The binder covers a mostly helical surface of a co-chaperone DjlA N-terminal domain-containing protein from a Verrucomicrobiota bacterium. Aromatic and aliphatic side chains form the middle of this surface, loops border it, and acidic residues cluster toward one end.

Target sequence: MNVTGFTAEQKQALLDLLIIGMYADHNLASAEDARVEQLLDTFQFASEYERDKFSDAAFTRASRQSGSPEAIRAYVGQVASHFPTREVRQRAYDILDGLLTSDGRVTSEESKLLSATKEIFQL

Starting sequence of the 75-residue minibinder: NPPPLSEEEVIRAIRKIVQLEERLEELIKRFNEVLKELRENPDDDSEEYEVKLFQLKVEIYMVRRQIKRLKKKLQ

The predicted pose of the binder on its target:
Amino acid sequence: MNVTGFTAEQKQALLDLLIIGMYADHNLASAEDARVEQLLDTFQFASEYERDKFSDAAFTRASRQSGSPEAIRAYVGQVASHFPTREVRQRAYDILDGLLTSDGRVTSEESKLLSATKEIFQL
Amino acid sequence: NPPPLSEEEVIRAIRKIVQLEERLEELIKRFNEVLKELRENPDDDSEEYEVKLFQLKVEIYMVRRQIKRLKKKLQ
């Protein structure tokens, strides 16, 4: 699976990055939740309880770390710091790209996430 | 199959769902208020409004996920 070899912290950061990018638009439709579920499926949790705890923690981090523009910029940097080498940054980007393009349709917001991730990771 | 919920556990779950649905309604109202402010006043504070909208959207989806799980447990 694409996430083989990622640490638990890198899996958390990958989900954090997805949430940061996908929940930035002003649409309250439920499409973003489907992408979160797709990523969580790749992590192969031992139970629904562990999966729910993992995902709730990510939403909690995003809520608590987004109190100001400065806070969210620091949060993005902290999340990105979990991918210290070009190799792992390329792998993380490829996972997001594959996830978002798998159904042959990429929304404007998904394209912005991919572009922003590429820039942050200096790919 | 997990054991059925006790009567006390069902009451607590229902009470929690009601609380979460009230919270959700408040969050959505606040989201729409902030969005209206942004659209009517596209000034220097737009970044602050965008961050607030992001935070509210994350909280809305977190609450939606919690409600869905609790309702599933009551089936």
């Amino acid at each position: 699976m694409n996430v083989t070899g990622f640490t638990a912290e890198q899996k958390q950061a990958l989900l954090d990055l997805l949430i940061i990018g996908m929940y930035a638009d002003h649409n309250l439709a439920s499409a973003e939740d489907a992408r979160v579920e797709q990523l969580l499926d790749t992590f192969q949790f031992a139970s629904e309880y562990e999966r729910d705890k993992f995902s709730d923690a990510a939403f909690t981090r995003a809520s608590r770390q987004s109190g100001s523009p400065e806070a969210i910029r620091a949060y993005v940097g902290q999340v990105a710091s979990h991918f210290p080498t070009r190799e792992v940054r390329q792998r993380a980007y490829d996972i997001l790209d594959g996830l978002l393009t798998s159904d042959g349709r990429v929304t404007s917001e998904e394209s912005k996430l991919l572009s922003a991730t590429k820039e942050i990771f200096q790919l | 199959n997990p054991p059925p919920l006790s009567e006390e556990e069902v009451i607590r779950a229902i009470r929690k769902i009601v609380q979460l649905e009230e919270r959700l309604e408040e969050l959505i109202k606040r989201f729409n208020e902030v969005l209206k402010e942004l659209r009517e006043n596209p000034d220097d504070d737009s970044e602050e409004y965008e961050v607030k909208l992001f935070q509210l959207k994350v909280e809305i989806y977190m609450v939606r996920r919690q409600i869905k799980r609790l309702k599933k447990k009551l089936q």

The binder's second helix supplies most of the interface, running from target P69 and R73, across Y23 and F59, to D52 and D56. Its first helix meets the target loop that carries H26 and L28. All structures and changes in binding described here are computed predictions, and none has been measured. Each mutant carries a mutation in the binder and is compared with the baseline, the best design up to that point.

L38Y, in the first helix, leaves predicted binding unchanged. The leucine only grazes target H26, whereas the larger tyrosine rests against it. Extra contact at this edge of the interface appears to add little, and the starting design remains the baseline.

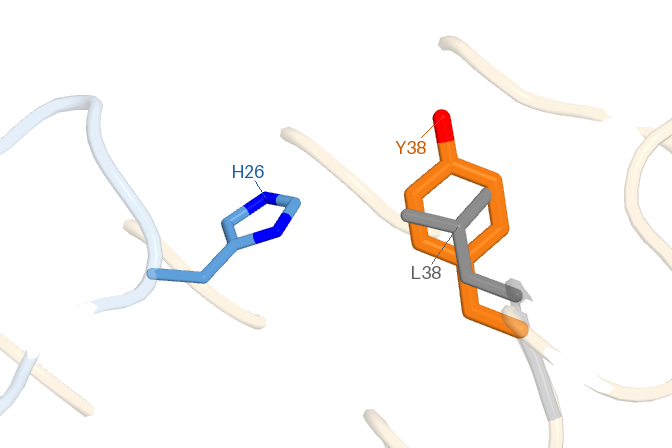
L38Y beside target H26, with the old side chain in gray, the new one in orange and the target in blue. Here and below, any dashes link polar atoms that lie close in one sampled model; the text goes by what most predictions agree on, which may be fewer bonds.

Y61G, in the second helix, gives a predicted gain. The tyrosine lies against target Y23, L28, A29, S30 and D33 and hydrogen-bonds to the backbone of L28, A29 and S30. Glycine gives up these interactions and only brushes target Y23 and F59, while binder K68 gains a salt bridge with target D33. One possible reading is that the bulky ring, for all its contacts, keeps the helix from settling well against the target. The mutation is carried forward.

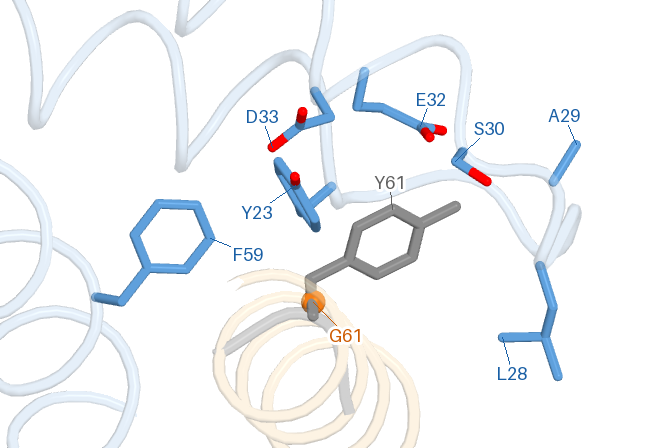
Y61G among target Y23, L28, A29, S30, D33 and F59.

K57I, in the second helix, is predicted to be deleterious. The lysine runs along target Y23 and L28, and its amino group forms salt bridges with D25 and E32 and hydrogen bonds to the backbone of D25 and N27. Isoleucine preserves only the nonpolar part of this arrangement. Nearby contacts also shift: binder E50 and L53 now reach target Y23, for example, while binder V58 loses it. The missing positive charge beside the acidic loop is the likely cause, and lysine is retained.

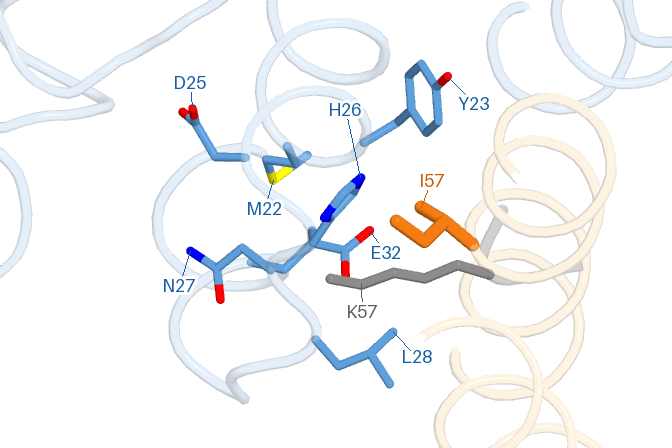
K57I with target Y23, D25, N27, L28 and E32.

E21Q is predicted to be neutral. Neither glutamate nor glutamine makes a lasting contact with the target from this first-helix position, so removing the charge has no evident interaction to affect. The baseline is still the Y61G design.

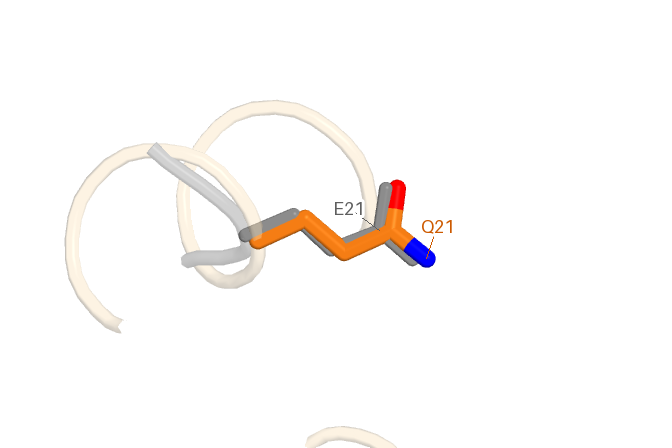
E21Q, with no target residue near enough to be drawn.

With E48F, early in the second helix, predicted affinity is about the same. The glutamate touches target P69 but also sits near the like charge of target E70. Phenylalanine removes that charge and finds no stable contact of its own. Relief of repulsion and loss of packing may cancel, or both may be minor, and the mutation is not kept.

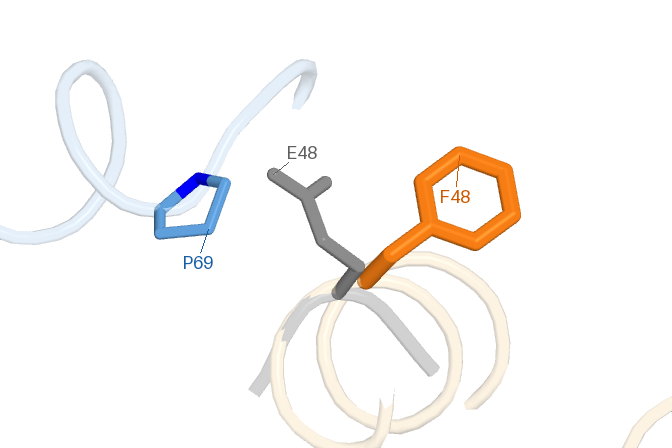
E48F near target P69.

Predicted binding is reduced by F54Y, in the second helix. The phenylalanine occupies a largely nonpolar pocket lined by target I20, Y23, A24, A62, S66 and I72. Tyrosine stays in the pocket but loses A24 and A62. In addition, binder Q55 loses its hydrogen bond to the backbone of target S63, and binder V58 parts from target F59. The added hydroxyl probably fits poorly here and displaces the neighboring stretch of helix. Phenylalanine stays.

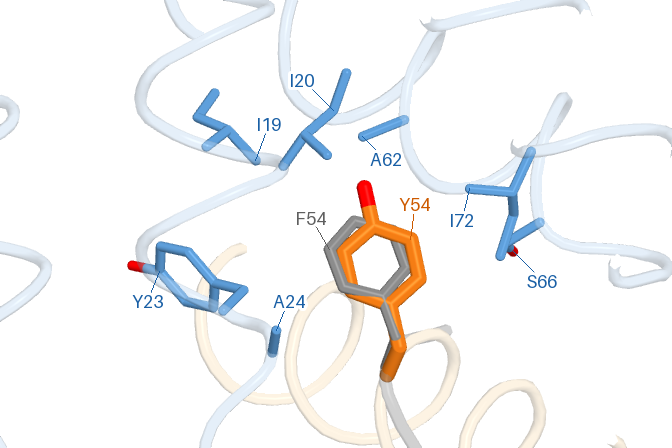
F54Y among target I20, Y23, A24, A62, S66 and I72.

E47D, near the start of the second helix, is predicted to be harmless. The shorter aspartate still lies against target P69 but no longer forms the salt bridge with target R73. That ion pair seems to contribute little, as is common where water competes for charges at the rim of an interface. With nothing gained, the baseline stands.

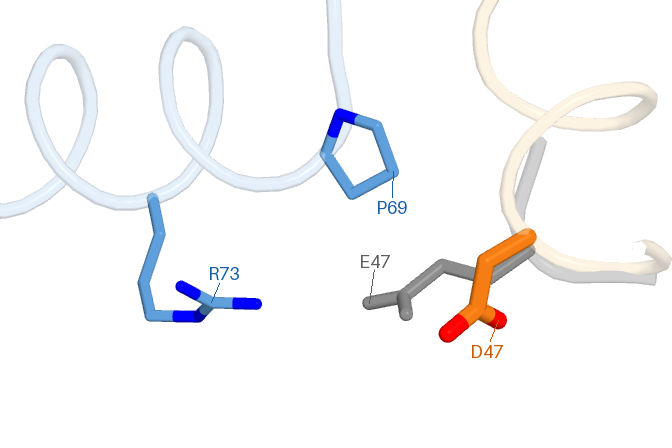
E47D with target P69 and R73.

Predicted affinity is higher with M62H, in the second helix. Methionine contacts only target F59. Histidine keeps that contact and also reaches target D56, packing against it and forming a hydrogen bond. An imidazole ring offers both a flat face and a hydrogen-bond donor, which plausibly suits a spot where an aromatic residue adjoins an acidic one. M62H joins Y61G in the baseline.

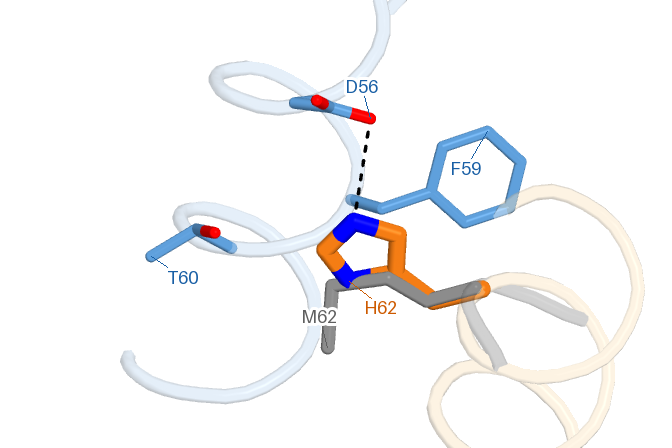
M62H with target D56, F59 and T60.

K72R, near the end of the second helix, brings neither a predicted gain nor a loss. The positive charge is conserved, and neither side chain engages the target consistently. The guanidinium group apparently finds no use for its extra hydrogen-bonding capacity, so the lysine remains.

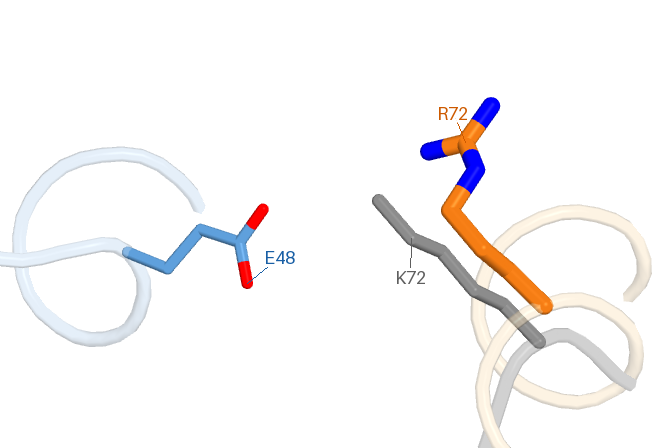
K72R with the target's E48.

L38E is predicted to be neutral. Glutamate gives up the leucine's marginal contact with target H26, and elsewhere binder Q55 no longer packs against target S63. Neither contact appears to carry much weight, and the mutation is set aside.

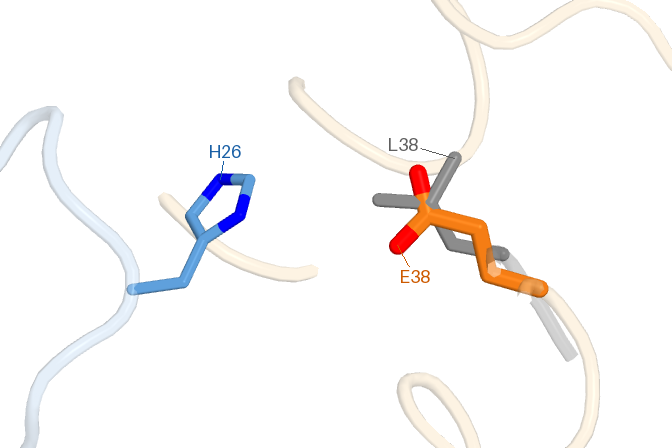
L38E near target H26.

L38Y, now made in the baseline carrying Y61G and M62H, again leaves predicted binding unchanged. The tyrosine once more makes fuller contact with target H26, and this time the packing of binder Q55 against target S63 lapses. Leucine, glutamate and tyrosine thus fare alike, which suggests that this position is too peripheral to matter much. Leucine is kept.

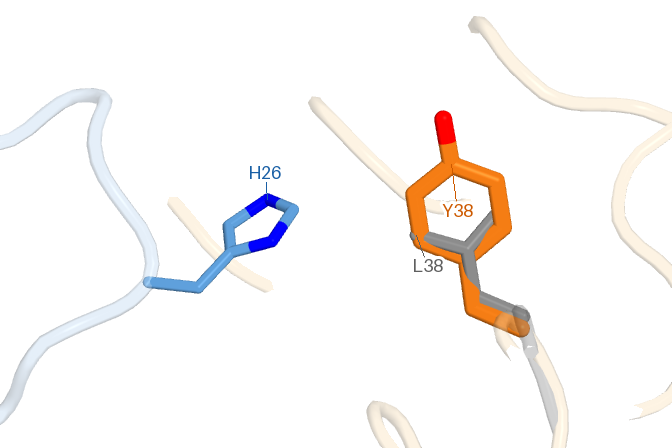
L38Y alongside target H26.

Predicted affinity holds level with E50N, in the second helix. Asparagine is shorter than glutamate and uncharged, yet it maintains the hydrogen bond to target H26. The negative charge therefore seems unnecessary here. The baseline does not change.

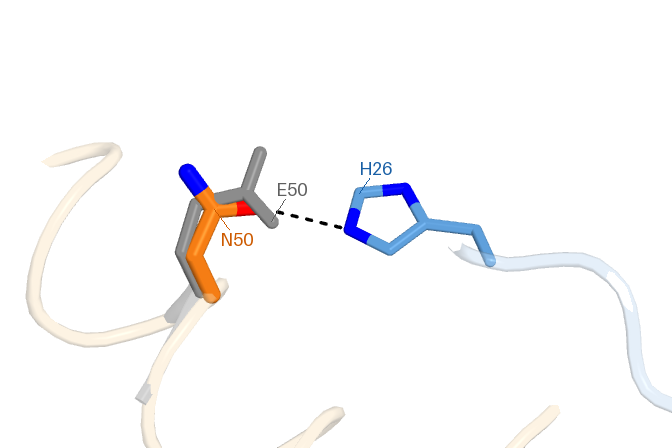
E50N with target H26.

I60T, in the second helix, is predicted to be harmless. Isoleucine sits against target L28, which the smaller, more polar threonine scarcely reaches. Binder I28, F31 and K57 also contact that leucine in the baseline, which may explain why less coverage from one side is tolerated. The mutation is not adopted.

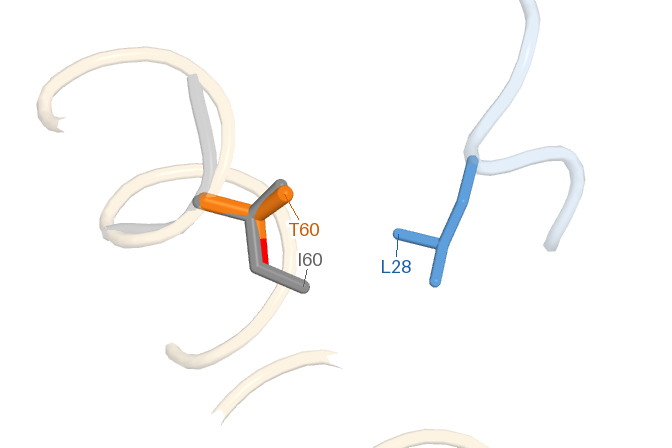
I60T beside target L28.

E50L leaves predicted binding where it was. Leucine cannot form the glutamate's hydrogen bond to target H26 and makes only glancing contact with the ring, while binder Q55 loses its packing against target S63. The hydrogen bond, like the charge, appears dispensable. Glutamate remains in the baseline.

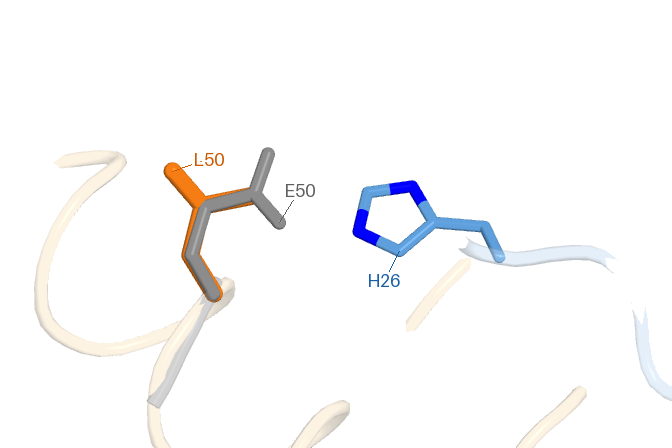
E50L near target H26.

The E50Q mutation is predicted to be neutral. Glutamine matches the length of glutamate and preserves the hydrogen bond to target H26 without a charge. The result agrees with that for asparagine, and the mutation is not carried forward.

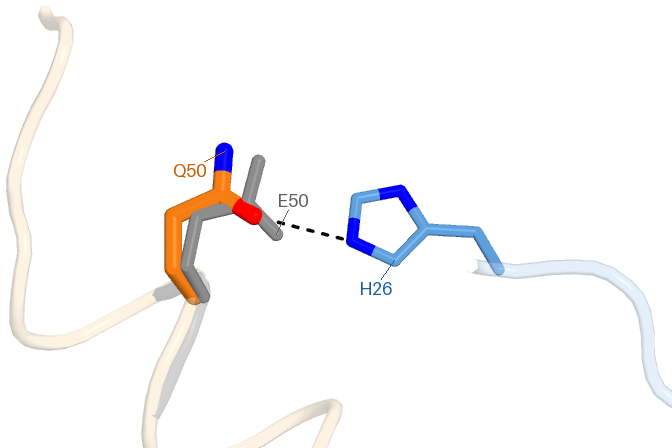
E50Q beside target H26.

With F31Y, in the first helix, predicted binding is unchanged. Tyrosine keeps the phenylalanine's contacts with target H26 and L28 and adds a hydrogen bond to the H26 backbone. The new bond may only repay the cost of taking the hydroxyl out of water. The same substitution is predicted to be harmful at binder position 54, where the hydroxyl gains no such partner. The baseline keeps F31.

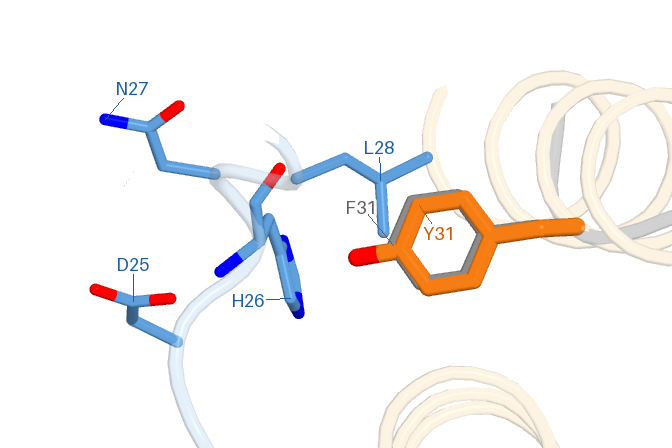
F31Y with target D25, H26, N27 and L28.

E48Q makes no appreciable difference to predicted affinity. Glutamine retains the contact with target P69 while removing the negative charge near target E70. This separates the effects that were combined in E48F and suggests that the repulsion costs little. The mutation is not retained.

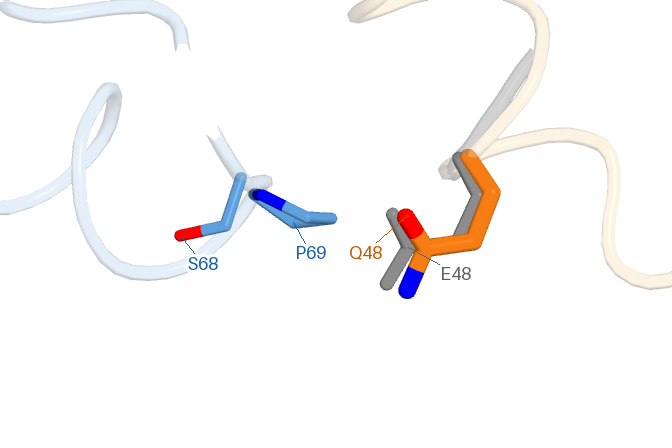
E48Q with target S68 and P69.

I60W is predicted to be neither helpful nor harmful. Tryptophan lies against target L28 as isoleucine does, but binder R64 loses its hydrogen bond to the backbone of that leucine, and binder Q55 its packing against target S63. Taken with I60T, the result points to a position that accepts a wide range of sizes. Isoleucine stays.

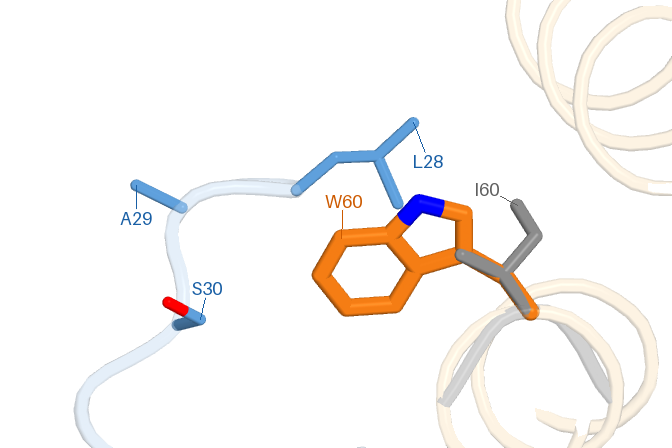
I60W with target L28, A29 and S30.

Predicted binding is unchanged by E50S. The short serine loses the hydrogen bond to target H26 and only skims that residue. As with asparagine, leucine and glutamine, the identity of this side chain seems to matter little, and the baseline is kept.

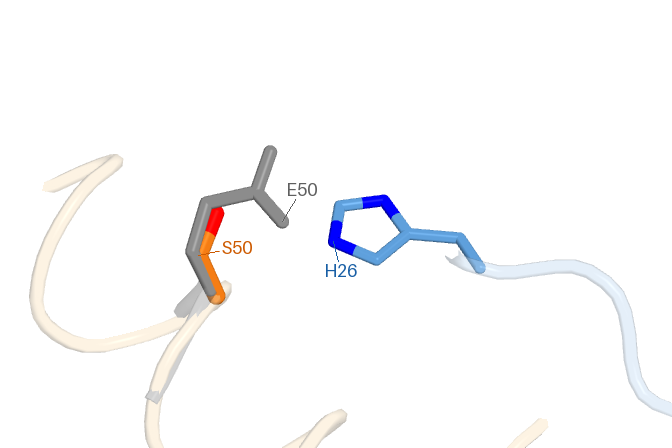
E50S alongside target H26.

The best design overall carries Y61G and M62H. It shows a large predicted gain over the starting design, and its interface is modelled with confidence.

Final sequence: NPPPLSEEEVIRAIRKIVQLEERLEELIKRFNEVLKELRENPDDDSEEYEVKLFQLKVEIGHVRRQIKRLKKKLQ

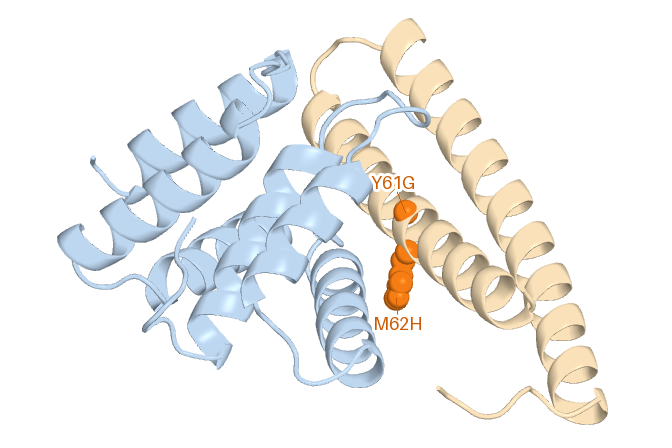
The final complex, with the target in pale blue, the binder in pale orange and the mutated positions, Y61G and M62H, as orange spheres.

Against this target, the predictions favor a helix that matches the nonpolar center of the site and offers positive charges and hydrogen-bond donors to the acidic residues beside it. They favor phenylalanine at binder position 54, in the pocket around target I20, Y23 and I72, and lysine at 57, paired with target D25 and E32. At 61, glycine is preferred to tyrosine, although other small residues are untested. At 62, histidine is preferred to methionine, probably because it engages target D56 as well as F59. Binder V58 covers the nonpolar center, and binder R65, K68 and R69 pair with the target's acidic patch of D33, E37, D52 and D56, but no mutant tests these residues directly.

The changes the predictions disfavor are a hydroxyl on the ring at binder position 54, a purely nonpolar replacement such as isoleucine at 57, and a return to the bulky tyrosine at 61. Binder positions 31, 38, 47, 48, 50 and 60 tolerate the substitutions tried, as do the noncontacting positions 21 and 72. Adding a contact or removing a like charge around this rim brings no predicted gain.